Editing a minibinder against the thioesterase THEM4

The target was a Selenomonadales protein annotated as acyl-coenzyme A thioesterase THEM4, or possibly one domain of it.

Target sequence: MCFACGKHNPIGLKLEFHEEQDTYRTTFTAGPEHQGYDGIVHGGIVSTLLDEVMARYLYAKGHNAVTARLDVRFKKPTPIGEPLFITGKITGQRGNMVELNGTIELADGTVTAQAKATVAVLED

Starting 63-residue minibinder: RVYIVDVRVEDYDGNVYEFSVERRPNYRLVFFPYYEDGDYYFVAASYDGNGRYRYDYYRRRRH

Computed backbone of the complex, before any changes:
Amino acid sequence: MCFACGKHNPIGLKLEFHEEQDTYRTTFTAGPEHQGYDGIVHGGIVSTLLDEVMARYLYAKGHNAVTARLDVRFKKPTPIGEPLFITGKITGQRGNMVELNGTIELADGTVTAQAKATVAVLED
Amino acid sequence: RVYIVDVRVEDYDGNVYEFSVERRPNYRLVFFPYYEDGDYYFVAASYDGNGRYRYDYYRRRRH
């Protein structure tokens, strides 16, 4: 019952992002401390990775930004112990509202999770 | 300052859950699925960068 009693500790996700045009990328290999079930990355970590890759891009550009809407789709279990390739991409912008997509892929190209976000850029 | 984030989650079986969570600036938002007594909840955890968590429990909305 107690979700917080397991090794579900998302603290210390040390992500290094690489930007190319309007795409932000990072990699992350989850350990046992990030799992929800044996061998499977906790859904909370998955959503955190997607939110980070989508929102961090705006922070890296010096914008103060706030997520207003987040849609997440869990397509397949995300395994621990192998590199995950997390990509964020701007798909549209209108005024101070930015739309982004995020994906998590395995090395073989399998997409395990997808997200869409609407982020408000505050105070230029 | 606290912001409201509207969240939509689709699980592996195509079930859709919608809820709203509070997010403070500079806090990372983590969602945990949580099942108790036949109901499915989402727990939002706010992490302040110092290794401390604040947990907020959000019940799924019925559809």
């Amino acid at each position: 019952m107690c979700f917080a009693c397991g090794k579900h500790n998302p603290i210390g996700l040390k992500l290094e992002f690489h930007e190319e045009q309007d795409t932000y990328r990072t990699t992350f290999t989850a350990g046992p401390e990030h799992q929800g079930y044996d061998g499977i990355v906790h859904g909370g970590i998955v959503s955190t990775l997607l939110d980070e890759v989508m929102a961090r891009y705006l922070y890296a550009k010096g914008h103060n930004a706030v997520t207003a809407r987040l849609d997440v789709r869990f397509k397949k279990p995300t395994p621990i112990g192998e590199p995950l390739f997390i990509t964020g991409k701007i798909t549209g912008q209108r005024g101070n509202m930015v739309e982004l997509n995020g994906t998590i892929e395995l090395a073989d190209g399998t997409v395990t999770a997808q997200a869409k976000a609407t982020v408000a850029v505050l105070e230029d | 300052r606290v912001y409201i984030v509207d969240v939509r989650v689709e699980d592996y079986d195509g079930n859709v859950y919608e809820f709203s969570v509070e997010r403070r600036p500079n806090y990372r938002l983590v969602f945990f699925p949580y099942y108790e007594d036949g109901d499915y909840y989402f727990v939002a955890a706010s992490y302040d960068g110092n290794g401390r968590y604040r947990y907020d429990y959000y019940r799924r909305r019925r559809h």

The site comprised a target strand running from Ala65 to Phe74, helical residues including Phe3, Gly44, Ser47 and Asp51, and nearby loops. All structures and outcomes here were computed, and none was measured in an assay. Edited residues belong to the binder, and the partners they touched belong to the target.

1. Y53F edited a loop tyrosine whose partners were unknown, because the starting design had no reliable pose. My read on the prediction was probably no real difference in affinity. Phe53 lay against target Phe3, but that aromatic pairing apparently added little. The start remained the running best.

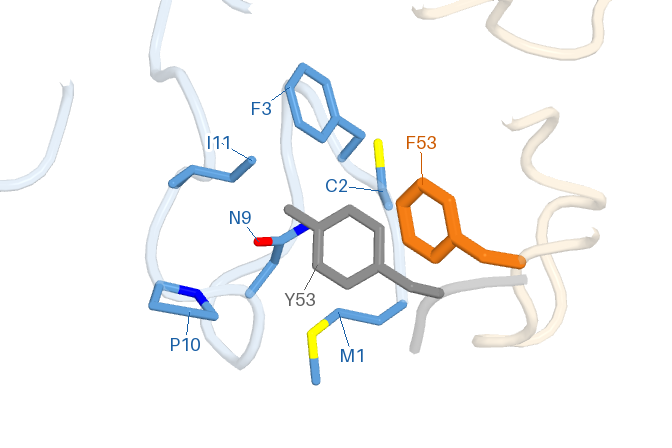
Y53F near target Phe3, Pro10 and Ile11, with the old side chain gray, the new one orange and target residues blue. Dashes in these pictures mark polar contacts in a single prediction; the discussion ignores those that don't recur across predictions.

2. I4T, V5T, R23H and R28T changed four strand residues, again without dependable earlier contacts. For this mutant, predicted affinity rose, and it became the running best. Thr4 grazed target Thr67 and Ala68, while Thr5 packed against Thr67 and hydrogen-bonded to its backbone. His23 met Val66, and Thr28 rested on Asp51 and hydrogen-bonded to Glu52. Compact polar side chains may have eased docking, though no single edit could be credited.

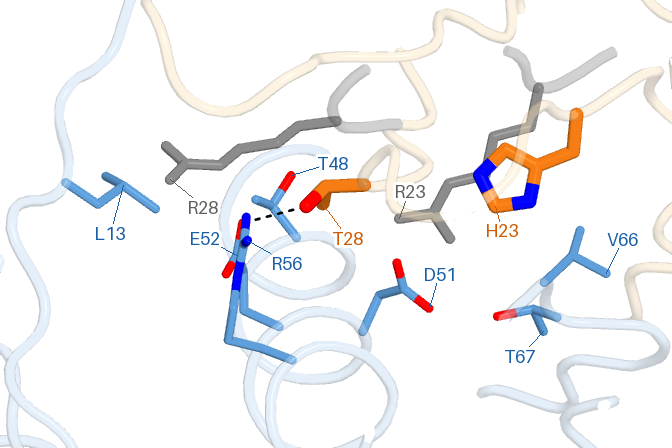
R28T and R23H with target Asp51, Glu52, Val66 and Thr67.

3. Y27F, P33S, V43L and G49M came together. Tyr27 had brushed target Asp51, Pro33 had touched His42, Val43 had touched Phe3, and Gly49 had lacked a steady partner. The mutant came out at parity in predicted affinity and was set aside. Ser33 hydrogen-bonded to His42, while the other three made no lasting contact, so gains and losses may have cancelled.

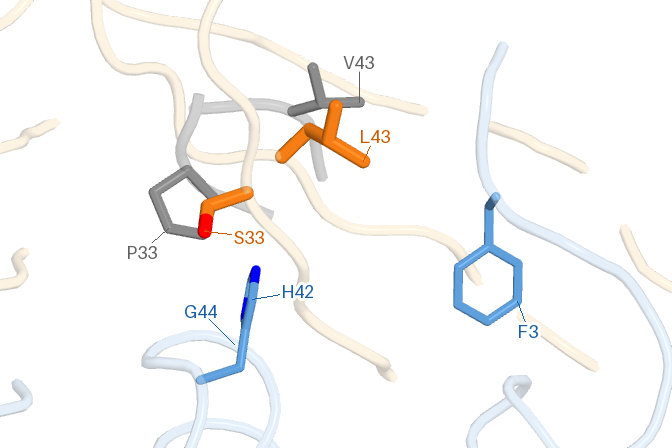
P33S and V43L with target Phe3, His42 and Gly44.

4. E10F, R24Y, P33N and Y55Q followed. Glu10 had paired backbones with target Val72 and Phe74 and formed a salt bridge with Arg73. Arg24 had skimmed Val66, Pro33 had touched His42, and Tyr55 had bonded to Ala4. Under these edits, predicted affinity held steady, and none was kept. Phe10 retained the pairing without the bridge, and positions 24 and 55 disengaged. A hydrogen bond from Asn33 to His42 perhaps compensated.

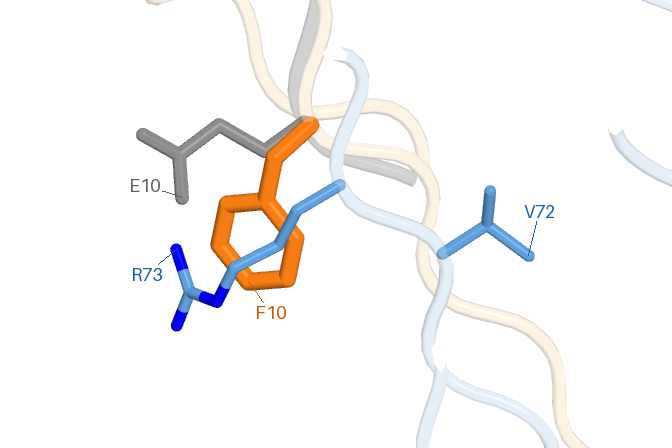
E10F with target Val72 and Arg73.

5. F32Y added a hydroxyl to a strand residue that only grazed target His42. The models suggested an equally potent binder, so the running best stood. Tyr32 found no steady partner, which probably left the hydroxyl little to contribute.

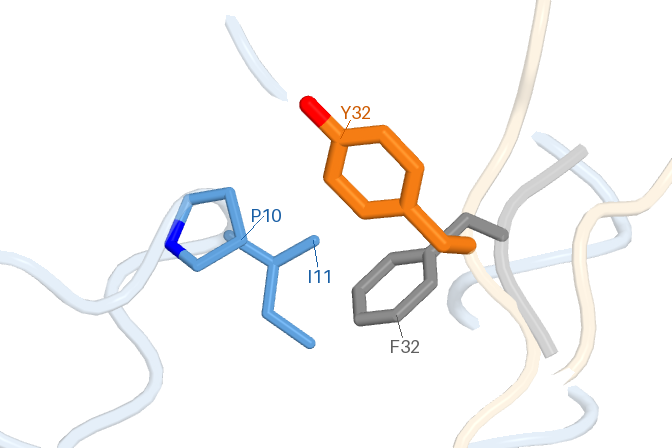
F32Y near target Pro10 and Ile11, with the old binder laid onto the new pose.

6. V30A shortened a strand residue that rested on target Thr48. I read the prediction as probably no real change in affinity, and Val30 stayed. Ala30 lightly touched Gly44, Ser47 and Thr48. Binder Phe32 reached Gly44, possibly offsetting contacts lost by binder His23 and Asn26.

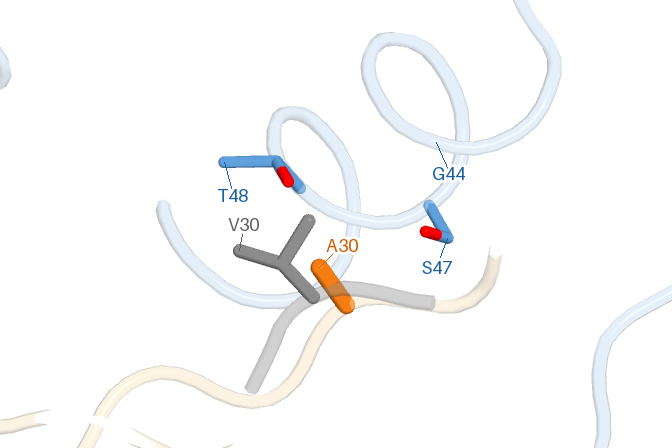
V30A with target Gly44, Ser47 and Thr48.

7. D11E lengthened a first-strand residue at the fringe of target Phe74. For this mutant, computed affinity stayed level, and the edit was dropped. Glu11 leaned on the ring, but binder Leu29 lost its backbone bond to Asp51, perhaps an even trade.

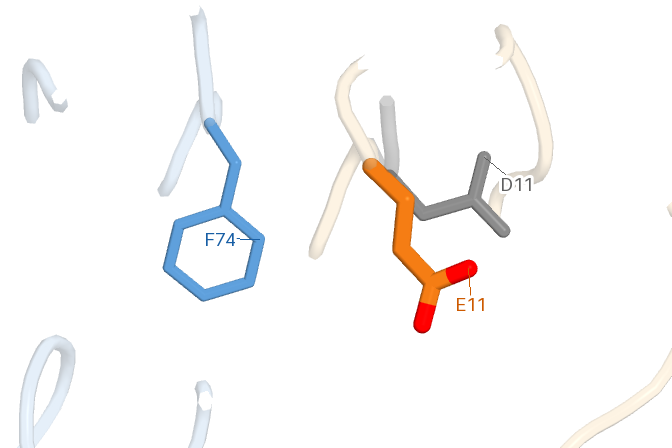
D11E with target Phe74.

8. F31A removed a third-strand ring that lay against target Ser47 and Leu70. The result was a predicted affinity gain and a new running best. The pose shifted, and the Ala31 backbone hydrogen-bonded to Ser47. Binder Thr5 gained Ala68 and Arg69, and binder His23 gained Thr67. The ring had probably kept the binder from settling against the target strand.

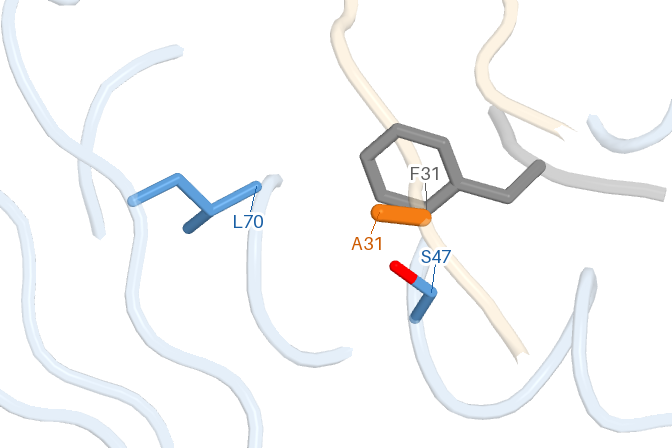
F31A with target Ser47 and Leu70.

9. E10S, A31Y, G49Y and N50D were combined. Glu10 had bridged to target Arg73, Ala31 had bonded to Ser47, and loop residues Gly49 and Asn50 had lacked steady partners. Under these edits, predicted affinity went down, and the mutant was discarded. Ser10 lost the bridge, Tyr31 met Gly44 and Leu70, Tyr49 reached Arg56 and Tyr59, and Asp50 stayed free. The contacts just gained by binder Thr5 and His23 vanished, plausibly because bulk had returned at position 31, though the edits were not separated.

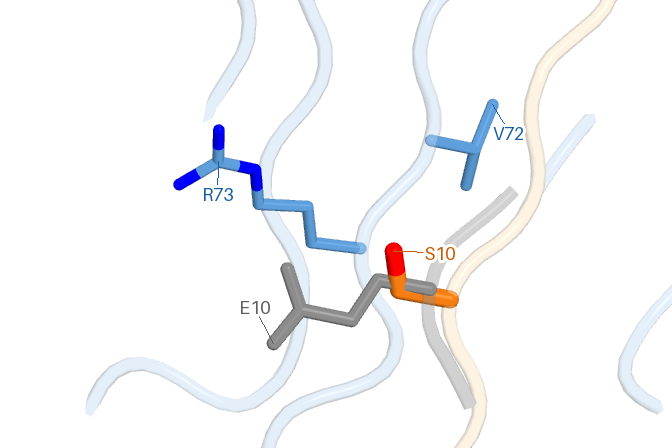
E10S with target Val72 and Arg73.

10. Y3F, E10L, H23Q and N26H came next. Tyr3 had touched target Val66 and Leu122, Glu10 had bridged to Arg73, and His23 had covered Val66 and Thr67. Loop residue Asn26 had touched Tyr59 and bonded to Asn64 and Ala65. The models suggested a less potent binder, which was not kept. The pose moved, and although Phe3 kept its partners, Leu10 lost the bridge, Gln23 lost Thr67, and His26 retained only backbone pairing with Ala65. Any of these losses could have contributed.

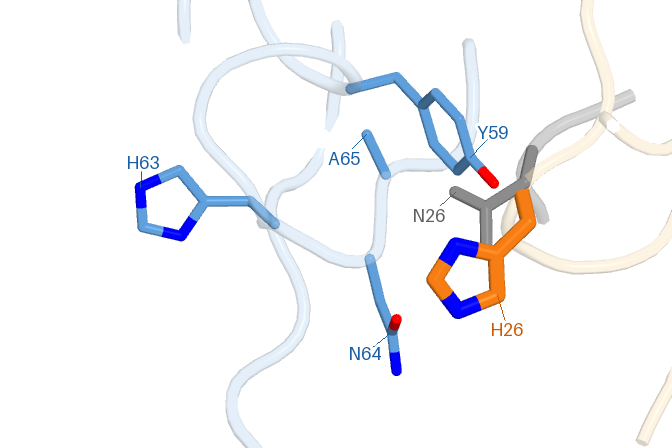
N26H with target Tyr59, Asn64 and Ala65.

11. A31D put a charge on the residue whose backbone bonded to target Ser47. My read was a probable loss in predicted affinity, so Ala31 stayed. The pose shifted, Asp31 held no steady contact, and binder Arg8 lost its salt bridge to Asp71. A carboxylate was likely costly to bury near the nonpolar Leu70.

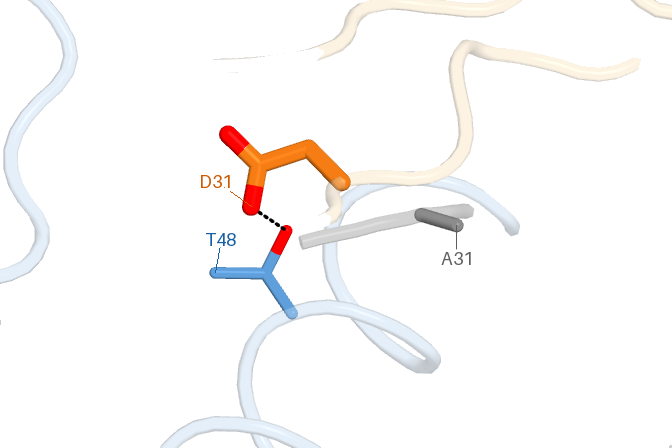
A31D near target Thr48, with the old binder laid onto the new pose.

12. V9L enlarged a first-strand residue resting on target Phe74. For this mutant, modelled affinity fell, and Val9 was retained. Leu9 touched Val72 instead, while binder Thr5, His23 and Asn26 each lost a packing contact. The smaller, beta-branched valine probably fitted the paired strands better.

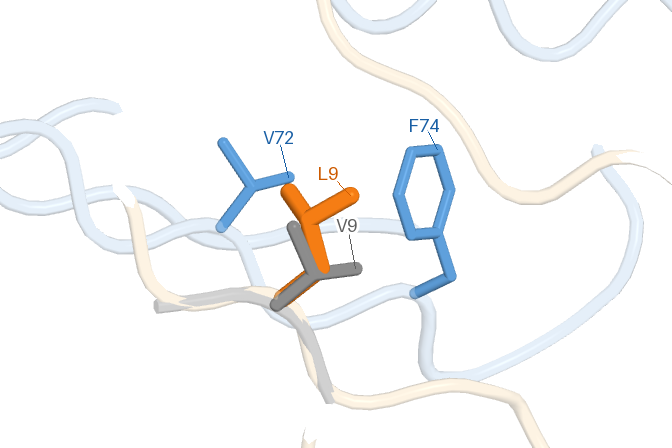
V9L with target Val72 and Phe74.

13. A31S added a hydroxyl beside the backbone bond to target Ser47. The mutant showed a predicted affinity loss and was dropped. That bond survived, but the pose moved, and binder His23 and Leu29 left Thr67. Taken with the phenylalanine, tyrosine and aspartate results, this suggested a position suited to something both small and nonpolar.

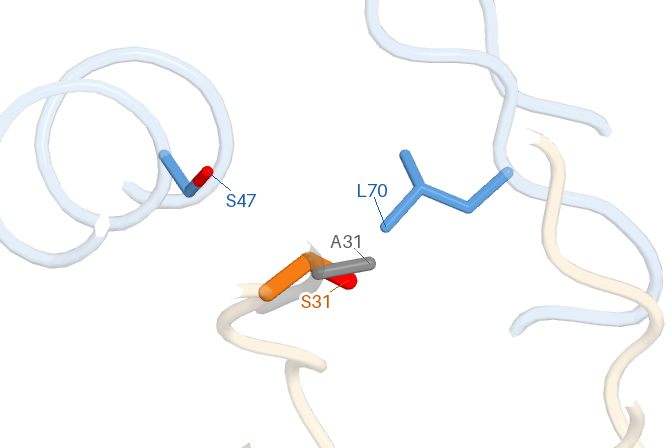
A31S with target Ser47 and Leu70.

14. E10K reversed the charge facing target Arg73. Under this edit, predicted affinity went down, so Glu10 stayed. Backbone pairing persisted, but the bridge disappeared, as did that between binder Arg8 and Asp71. Since the mutant carrying neutral Phe10 had held level, repulsion may have mattered beyond the missing bridge.

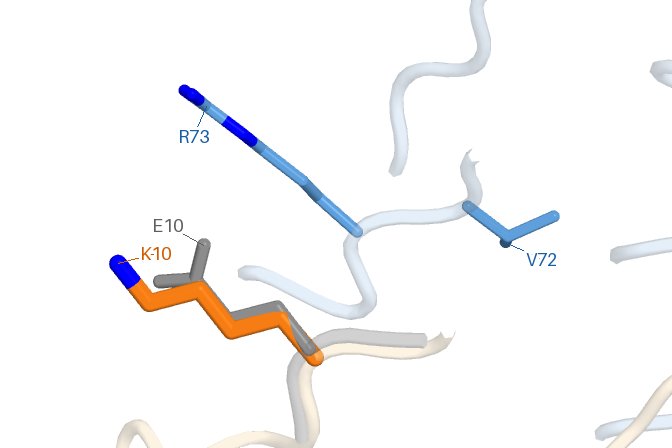
E10K with target Val72 and Arg73.

15. H23R restored the starting residue where histidine covered target Val66 and Thr67. The models suggested it rendered the binder less potent, and His23 was retained. Arg23 merely brushed Tyr59 and Thr67, and binder Thr5 and Leu29 lost packing. A compact ring likely suited this surface better than a long, charged chain.

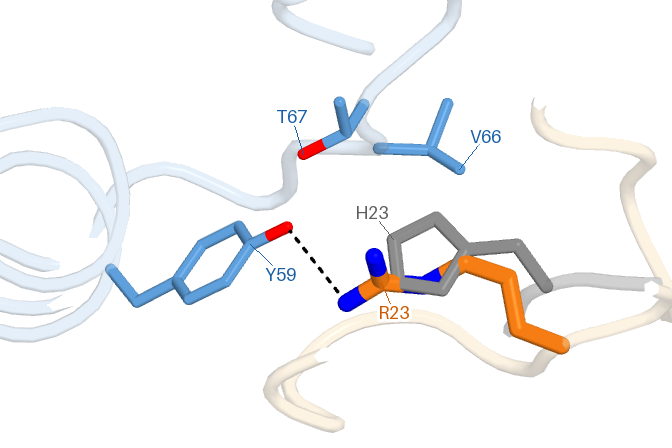
H23R with target Tyr59, Val66 and Thr67.

16. F32Y was tried again, now alongside Ala31, with Phe32 nestled among target Phe3, His42, Gly43, Gly44 and Phe74. I read the prediction as a large gain in affinity, and the mutant became the running best. Tyr32 kept all those partners, binder Val7 reached Leu70, and binder Leu29 regained its bond to Asp51. The hydroxyl showed no bond of its own, so the contacts did not fully explain the gain. Unlike in mutant 5, the ring was already seated, which probably let the edit matter.

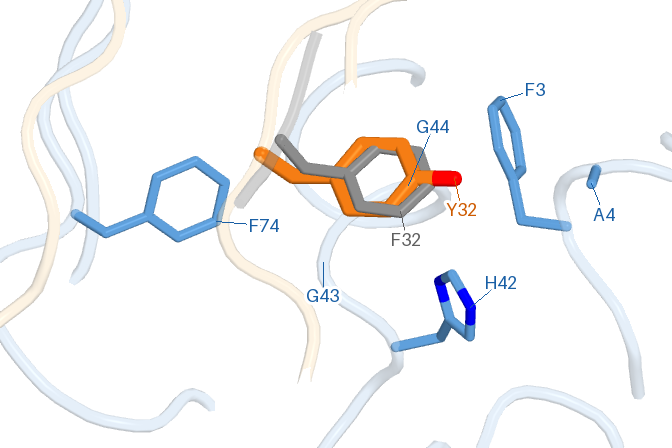
F32Y with target Phe3, His42, Gly43, Gly44 and Phe74.

17. V9F, Y32L, Y47V and Y53Q were combined. Val9 had touched target Phe74, Tyr32 had filled its pocket, Tyr47 had touched Phe3 and hydrogen-bonded to Thr48, and Tyr53 had lacked a steady partner. For this mutant, predicted affinity fell sharply, and it was discarded. The pose shifted as Phe9 spread over Ser47, Val72 and Phe74. Leu32 kept only Phe3 and Gly44, and neither Val47 nor Gln53 engaged. Crowding at position 9 and the loss of two interface rings may have shared the blame.

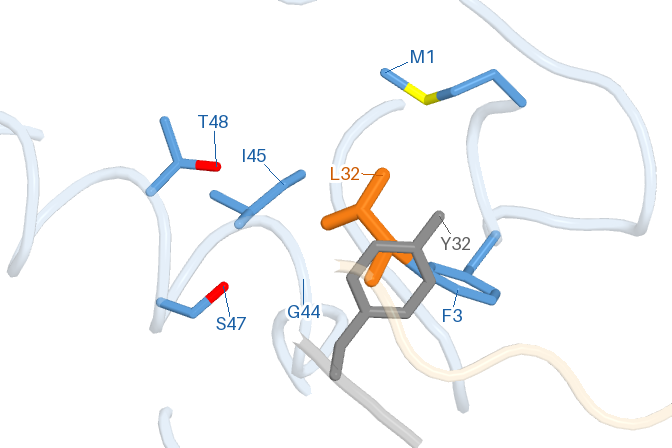
Y32L near target Phe3, Gly44 and Ser47, with the old binder laid onto the new pose.

The best design overall was mutant 16, carrying I4T, V5T, R23H, R28T, F31A and F32Y. Its interface was confidently modelled, and its predicted binding far exceeded that of the start.

Final sequence: RVYTTDVRVEDYDGNVYEFSVEHRPNYTLVAYPYYEDGDYYFVAASYDGNGRYRYDYYRRRRH

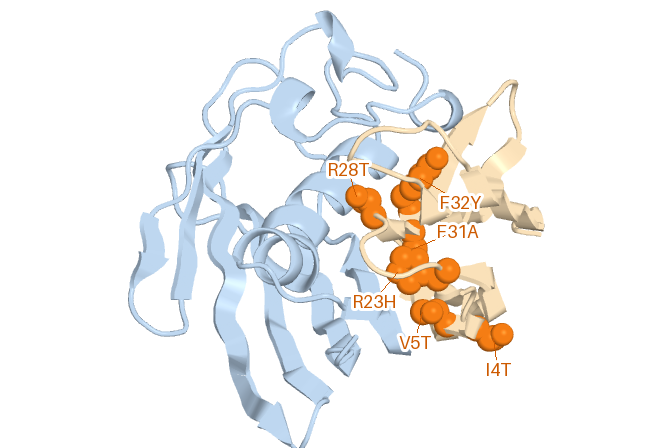
The final complex, with the target pale blue, the binder pale orange and side chains that differ from the start as orange spheres.

The predictions favored a binder strand paired with target Ala68 to Phe74 through the backbones of binder positions 6, 8 and 10. Along it, binder Arg8 and Glu10 complemented target Asp71 and Arg73, and valine suited position 9. Binder Thr5, His23 and Asn26 supplied compact polar side chains against target Asn64 to Ala68. Beside the target's Gly44 to Asp51 stretch, the models preferred alanine at binder position 31 and, with that in place, tyrosine at 32, while binder Tyr47 covered target Phe3. They disfavored bulk or polarity at 31, larger residues at 9, and positive charge at 10 or 23.